A helical surface that mixes small and greasy side chains with acids and bases poses a double problem: a binder has to cover the nonpolar patches while leaving the nearby charges with water or a partner. This site on chicken ciliary neurotrophic factor is such a surface, and the binder is a 124-residue nanobody. All structures and binding effects described here are computed, and none is measured.

Target sequence: MAAADTPSATLRHHDLCSRGIRLARKMRSDVTDLLDIYVERQGLDASISVAAVDGVPTAAVERWAEQTGTQRLLDNLAAYRAFRTLLAQMLEEQRELLGDTDAELGPALAAMLLQVSAFVYHLEELLELESRGAPAEEGSEPPAPPRLSLFEQKLRGLRVLRELAQWAVRSVRDLRQLSKHGPGSGAALGLPESQ

Starting nanobody: ELQLVESGGGLVQAGGSLTVSCAASGRTSSGFSAGWSRQAPGKERELVAGILNDGFIYYADSVKGRFTISRDNAKNTLYLQMNSLKPEDTAMYYCAAYDFRRDARGRFTATWYWGQGTQVTVSG

Folding the sequences together gives this model.
Amino acid sequence: MAAADTPSATLRHHDLCSRGIRLARKMRSDVTDLLDIYVERQGLDASISVAAVDGVPTAAVERWAEQTGTQRLLDNLAAYRAFRTLLAQMLEEQRELLGDTDAELGPALAAMLLQVSAFVYHLEELLELESRGAPAEEGSEPPAPPRLSLFEQKLRGLRVLRELAQWAVRSVRDLRQLSKHGPGSGAALGLPESQ
Amino acid sequence: ELQLVESGGGLVQAGGSLTVSCAASGRTSSGFSAGWSRQAPGKERELVAGILNDGFIYYADSVKGRFTISRDNAKNTLYLQMNSLKPEDTAMYYCAAYDFRRDARGRFTATWYWGQGTQVTVSG
Repeated sequence: MAAADTPSATLRHHDLCSRGIRLARKMRSDVTDLLDIYVERQGLDASISVAAVDGVPTAAVERWAEQTGTQRLLDNLAAYRAFRTLLAQMLEEQRELLGDTDAELGPALAAMLLQVSAFVYHLEELLELESRGAPAEEGSEPPAPPRLSLFEQKLRGLRVLRELAQWAVRSVRDLRQLSKHGPGSGAALGLPESQ
Repeated sequence: ELQLVESGGGLVQAGGSLTVSCAASGRTSSGFSAGWSRQAPGKERELVAGILNDGFIYYADSVKGRFTISRDNAKNTLYLQMNSLKPEDTAMYYCAAYDFRRDARGRFTATWYWGQGTQVTVSG
């Protein structure tokens, strides 16, 4: 019997899921506010359509209900690790572009980076509890950001924040599903599927 | 407004331990998110540890297992206990706090407060 199947591990798993849901809800609310700040301070039209951007995780997933708990956690972890990198890049771009003149956008980006970083750590704890361990972060050096025009940087940043908002919504759903099935429910492929 | 003062930096031998602290004074909301960043000469500032107002914790991979962040809410003090120090941990260490509020109209306001930093130097 794996440790994740004991009564104590089941309570801890449920607690970690509940805490994760609270953080994901906060991220969703804060990124929505950040989006308003971002479009205002960047001089963008809030309705502008931005095409998919390489390296920005897409929250949409086909057949969401068929994912295992482990698949949900691994997808979340990969996405938020990418968002951590992207937010750090955006913060550096804001420092270069605006210097010390933007007293609102820089702090809001930094606050979001902290929340995303904490969520990554939390997802790693959940994976450890499931006896799978979190995968090592890929080669720690992120790729150099592309050389973009100022306008292209603004649009890329908008896409990042929009996808982060969608991912926060998805993460709440993922963690609720994981909480219902207890520890070890993300076992290897071929286990009974949820319906 | 919130004021942050770091202390506890100094010289330490490689393999040694050091605790830096960050005292917050002024108006704060109940429980606040805070973190430690560091900046080594010629490098960009790196977030190394964080703790959210609801107790979530983050560590950068470079310090995981060696550093411990903690908070004493009664004293409004944030701590970073650094063990197994390496020369590459040499940096200015900055405390930062996030103070999220909504004003009377419901508008979001986010402010990061920064201390002046405390130097940690690891020799050997």

Numbering runs sequentially along each chain, without an antibody scheme, and all mutations are in the binder. Each trial is compared with the working design, the best so far. Initially this is the starting nanobody, which has no reliable placement on the target.

Trial 1 changes serine 33 to methionine in CDR1 and tyrosine 58 to phenylalanine in CDR2. The pair is predicted to destabilize binding and is dropped. Neither design settles into a dependable pose, so contacts cannot explain the loss.

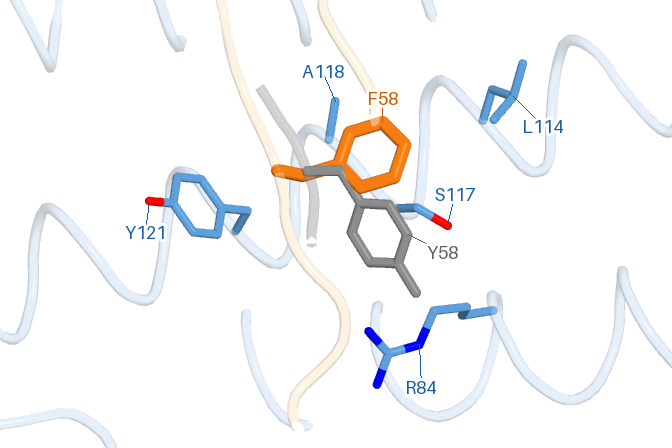
Tyrosine 58 to phenylalanine, with the old side chain gray, the new one orange, and target residues including Leu114, Ala118 and Tyr121 blue. Here and below, any dashes link polar atoms that lie close in one sampled model; the discussion ignores those that don't recur across predictions.

Trial 2, phenylalanine 100 to leucine and phenylalanine 108 to leucine in CDR3, makes little difference to predicted binding. The placement stays uncertain, and the starting nanobody remains the working design.

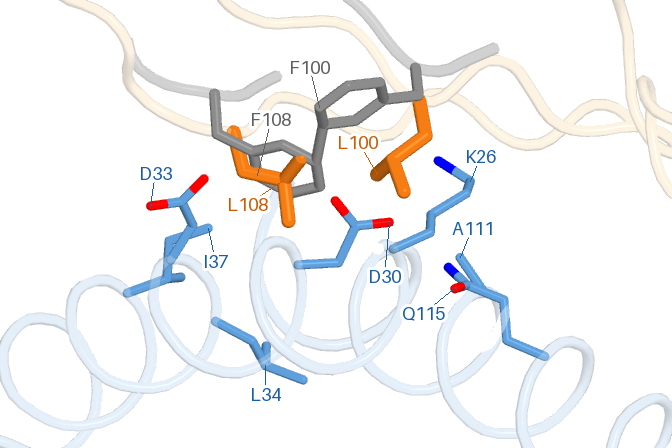
Phenylalanines 100 and 108 to leucine, with target Asp30, Asp33, Ile37 and Ala111.

In trial 3, the phenylalanine 108 to asparagine variant seems, as modelled, to bind less strongly than the working design and is discarded. A polar amide may be a poor substitute for a greasy ring here, but there is no trustworthy pose to check this against.

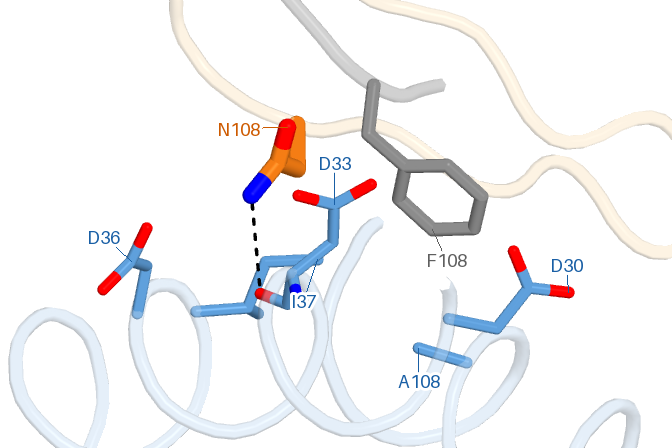
Phenylalanine 108 to asparagine, with target Asp33, Asp36 and Ile37.

With tyrosine 58 to phenylalanine and phenylalanine 108 to leucine introduced in trial 4, predicted affinity rises sharply. A defined pose emerges: binder Phe58 lies against target Leu114, Ser117, Ala118 and Tyr121, while binder Leu108 meets target Asp33 and Ile37. A ring without a hydroxyl plausibly suits the first, largely nonpolar patch, and leucine is a natural partner for isoleucine. Each mutation has already appeared in another pairing without benefit, so neither earns the credit alone. Both enter the working design.

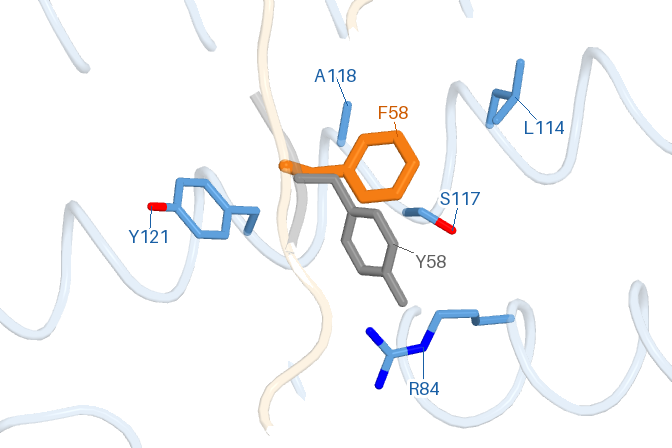
Tyrosine 58 to phenylalanine, with target Leu114, Ser117, Ala118 and Tyr121.

Trial 5 changes phenylalanine 100 to lysine, and the predicted outcome is a loss of affinity. The ring rests on target Ala111, whereas the lysine forms salt bridges with target Asp30 and Asp33 but comes close to target Lys26. Repulsion and lost nonpolar packing may outweigh the new bridges. Binder Asp61 also approaches a like charge, target Glu137. The lysine is not kept.

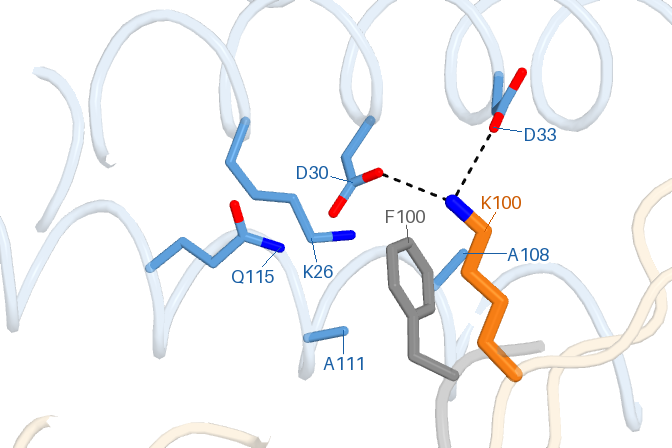
Phenylalanine 100 to lysine, with target Lys26, Asp30, Asp33 and Ala111.

For trial 6, alanine 34 to phenylalanine in CDR1 with phenylalanine 100 to leucine, computed binding is much higher. Binder position 34 goes from no steady contact to grazing target Leu114, and position 100 trades target Ala111 for Asp30 and Ala108. Target Lys26 gains packing from binder Leu52 and a hydrogen bond from binder Asn53, and binder Leu47 gains a backbone hydrogen bond with target Tyr121, although some other packing is lost. Redistributing bulk between the loops may seat the whole nanobody better. Both mutations are carried forward, with their separate shares unknown.

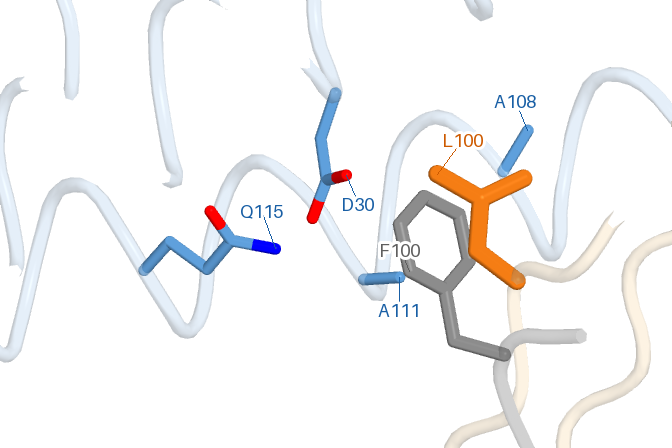
Phenylalanine 100 to leucine, with target Asp30, Ala108, Ala111 and Gln115.

Trial 7, arginine 107 to tryptophan in CDR3, is predicted to be strongly destabilizing for binding. The arginine has no steady target contact, yet the variant loses its defined pose. Contacts do not explain this, though an effect on loop shape is possible. The arginine stays.

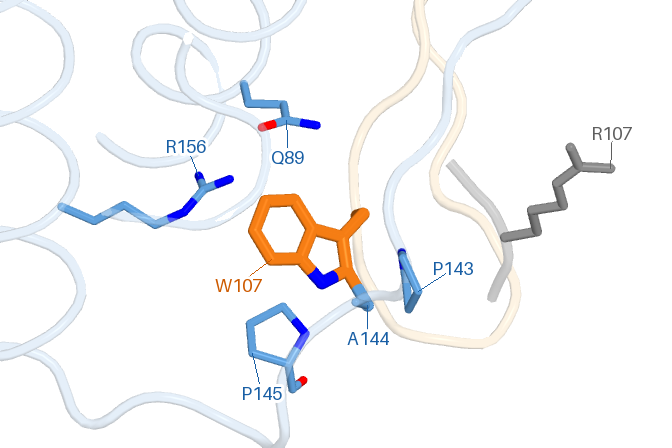
Arginine 107 to tryptophan, with the old binder overlaid on the new pose, and target Gln89, Pro143, Pro145 and Arg156.

Trial 8, aspartate 54 to tryptophan in CDR2 with leucine 100 to aspartate, leaves the nanobody binding about as well in the model, in a shifted pose. Binder position 54 moves from target Lys26 to Arg19, Arg22 and Leu23. Binder Asp100 replaces the leucine's packing with a backbone hydrogen bond to target Lys26 and a hydrogen bond to target Gln115, but sits near the like charge of target Asp30. Gains and costs may cancel, and neither mutation is kept.

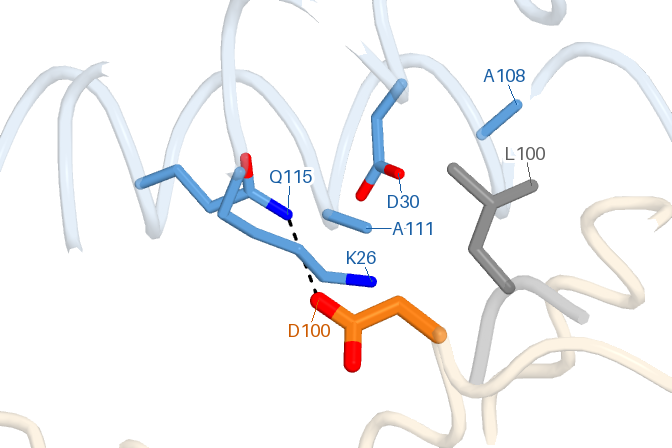
Leucine 100 to aspartate, with target Lys26, Asp30 and Gln115.

The trial 9 variant, phenylalanine 56 to aspartate in CDR2 with tryptophan 112 to tyrosine in CDR3, seems by prediction to bind about as strongly as the working design. Binder position 56 exchanges packing against target Arg19, Leu23 and His122 for salt bridges to Arg19 and Arg22 and a hydrogen bond to His122. Binder Tyr112 keeps the tryptophan's contacts with target Pro107 and Ala110, loses Leu91, and hydrogen-bonds to Arg95 instead of lying against it. Polar contacts apparently make up for lost packing. The working design is unchanged.

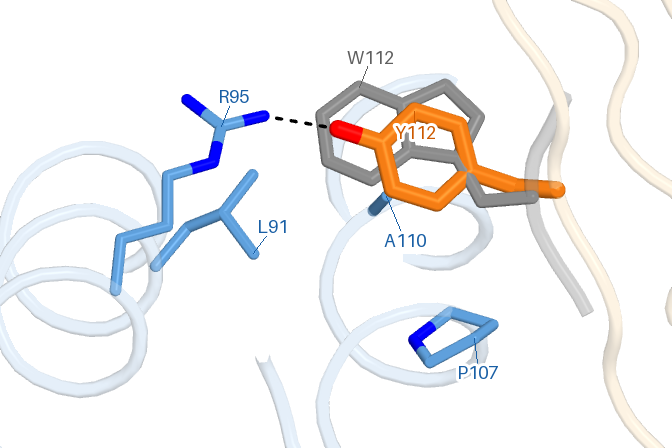
Tryptophan 112 to tyrosine, with target Leu91, Arg95, Pro107 and Ala110.

With threonine 109 to lysine and threonine 111 to valine introduced into CDR3 in trial 10, predicted affinity holds steady. Binder Lys109 turns a light contact with target Glu104 into a salt bridge, while binder Val111, like the threonine, only brushes target Pro107. A peripheral bridge may gain little over contact with water. The pair is set aside.

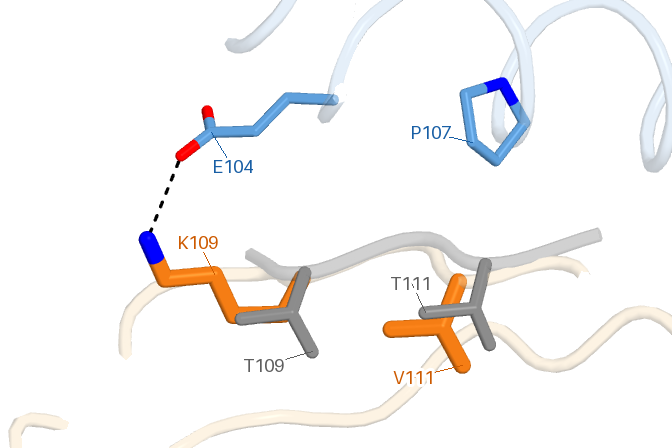
Threonine 109 to lysine and threonine 111 to valine, with target Glu104 and Pro107.

Trial 11 changes threonine 111 to serine, and the predicted outcome is a gain of affinity. The side chain sheds a methyl group and keeps its hydroxyl. Both versions merely skim target Pro107, so the contacts leave the gain unexplained. The serine joins the working design.

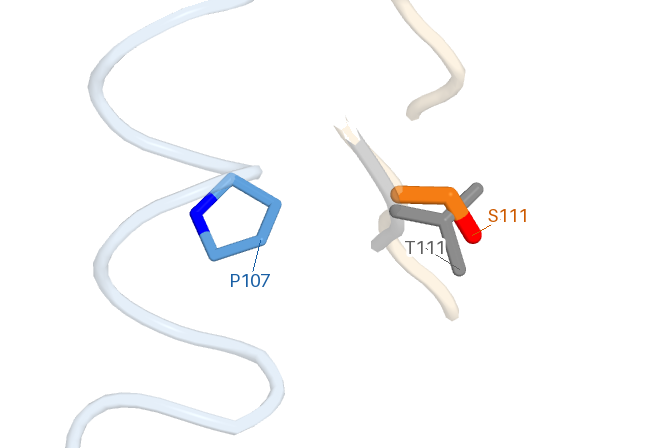
Threonine 111 to serine, with target Pro107.

For trial 12, tyrosine 98 to valine in CDR3, computed binding is much lower. The tyrosine spans target Ala110, Ala111 and Leu114, while valine reaches only the latter two. Hydrogen bonds from binder Leu47, Asn53 and Ile57 also disappear, suggesting that the ring helps position the wider interface. The tyrosine is retained.

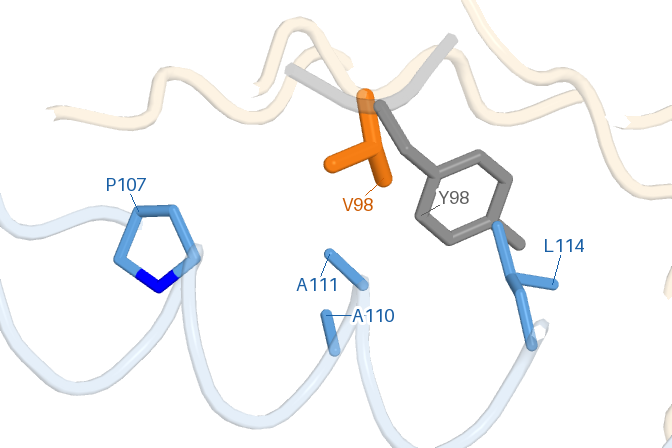
Tyrosine 98 to valine, with target Ala110, Ala111 and Leu114.

Trial 13, tyrosine 98 to tryptophan, is predicted to destabilize binding severely and is rejected. The tyrosine's packing gives way to an uncertain placement of the whole nanobody. Since smaller and larger side chains both fare badly, this patch probably calls for a particular size and shape.

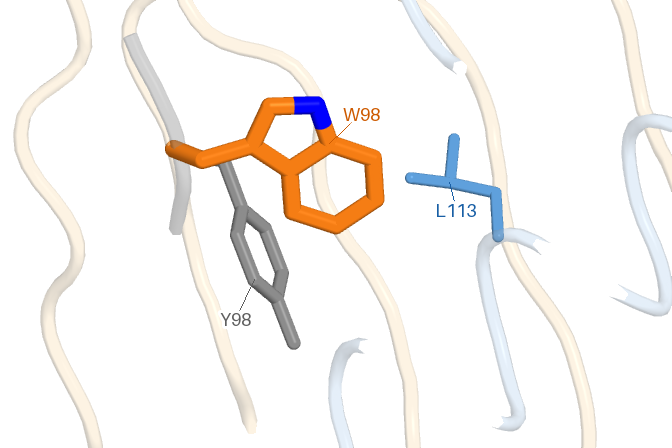
Tyrosine 98 to tryptophan, with the old binder overlaid on the new pose, and target Leu113.

Trial 14, aspartate 54 to threonine with alanine 110 to methionine in CDR3, is expected to make the nanobody bind far worse. Binder Thr54 sits more closely against target Lys26 than the aspartate does. Binder Met110 keeps target Ala108 but exchanges Pro107 for Ile37, and the hydrogen bonds from binder Leu47 and Asn53 vanish. The longer side chain may disturb a close fit, though neither mutation is tested alone. Both are dropped.

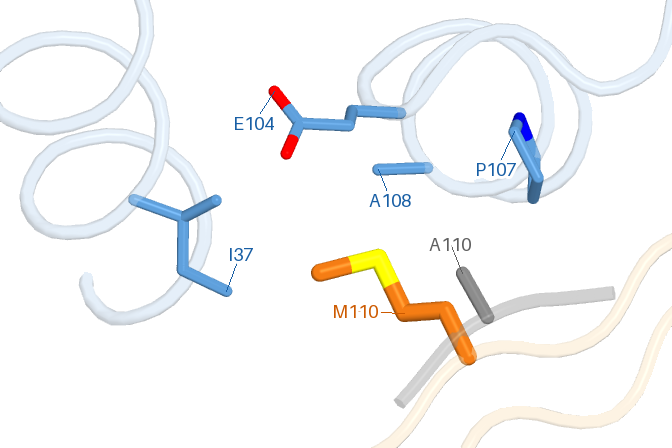
Alanine 110 to methionine, with target Ile37, Pro107 and Ala108.

The trial 15 variant, isoleucine 57 to glutamine in CDR2 with arginine 102 to lysine in CDR3, appears to match the working design in predicted affinity. Binder position 57 goes from a backbone hydrogen bond with target Arg19 to a faint contact. Binder Lys102 keeps the arginine's salt bridge to target Asp33 but loses the one to Asp36. A new bridge between binder Arg107 and target Glu40 may compensate. Neither mutation is adopted.

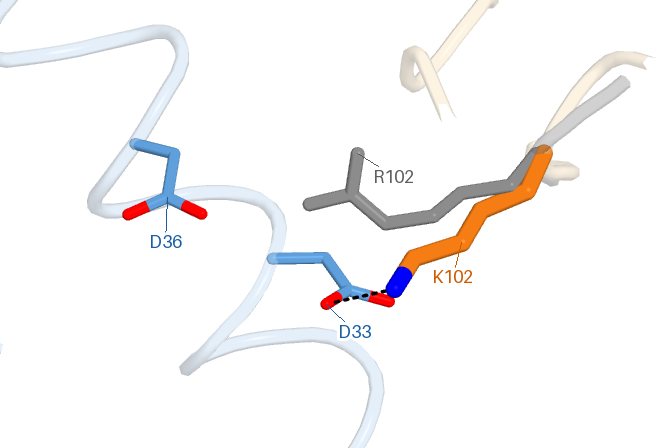
Arginine 102 to lysine, with target Asp33 and Asp36.

With asparagine 53 to aspartate in CDR2 and tryptophan 112 to serine introduced in trial 16, modelled affinity stays about level. The hydrogen bond from binder position 53 to target Lys26 becomes a salt bridge, while binder Ser112 retains only target Pro107 among the tryptophan's partners. The charge pair may offset the lost packing, or the large ring may be dispensable. The working design stands.

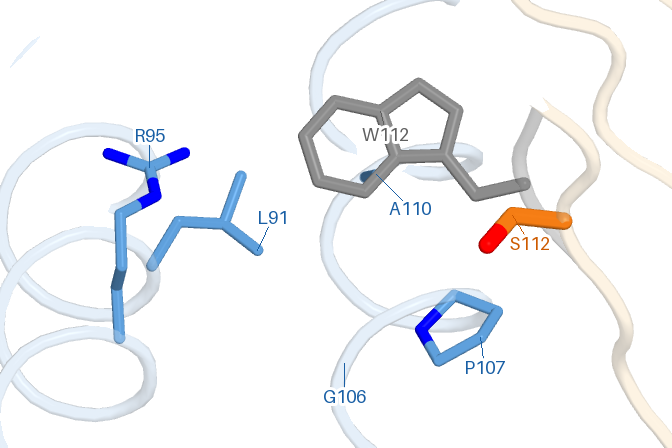
Tryptophan 112 to serine, with target Leu91, Arg95, Pro107 and Ala110.

The best design is that of trial 11, which has a confidently modelled interface and is predicted to bind far better than the start. It carries alanine 34 to phenylalanine, tyrosine 58 to phenylalanine, phenylalanines 100 and 108 to leucine, and threonine 111 to serine.

Final nanobody: ELQLVESGGGLVQAGGSLTVSCAASGRTSSGFSFGWSRQAPGKERELVAGILNDGFIFYADSVKGRFTISRDNAKNTLYLQMNSLKPEDTAMYYCAAYDLRRDARGRLTASWYWGQGTQVTVSG

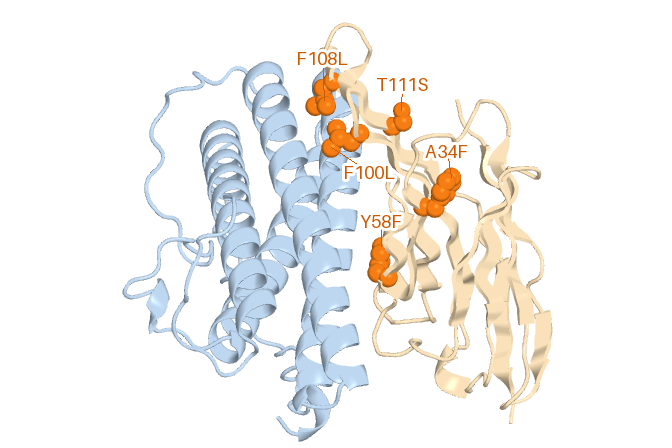
The final complex, with the target pale blue, the binder pale orange, and side chains that differ from the start as orange spheres.

The predictions favor a closely fitted nonpolar center, with binder Tyr98 over target Ala110, Ala111 and Leu114, and binder Phe58 over target Leu114, Ala118 and Tyr121. They also favor binder Phe34, Leu100 and Leu108, which like Phe58 gain as members of pairs, and Ser111, which gains alone. Around this center, binder Asn53, Lys64 and Arg102 supply polar partners for target Lys26, Glu125 and the Asp33 and Asp36 pair, respectively. Binder Phe56 and Trp112 extend the packing, though paired mutations suggest that both positions tolerate polar replacements.

The predictions give no net reward to variants that add salt bridges. In the binder, they argue against resizing Tyr98, placing lysine at 100 or tryptophan at 107, and combining methionine at 110 with threonine at 54.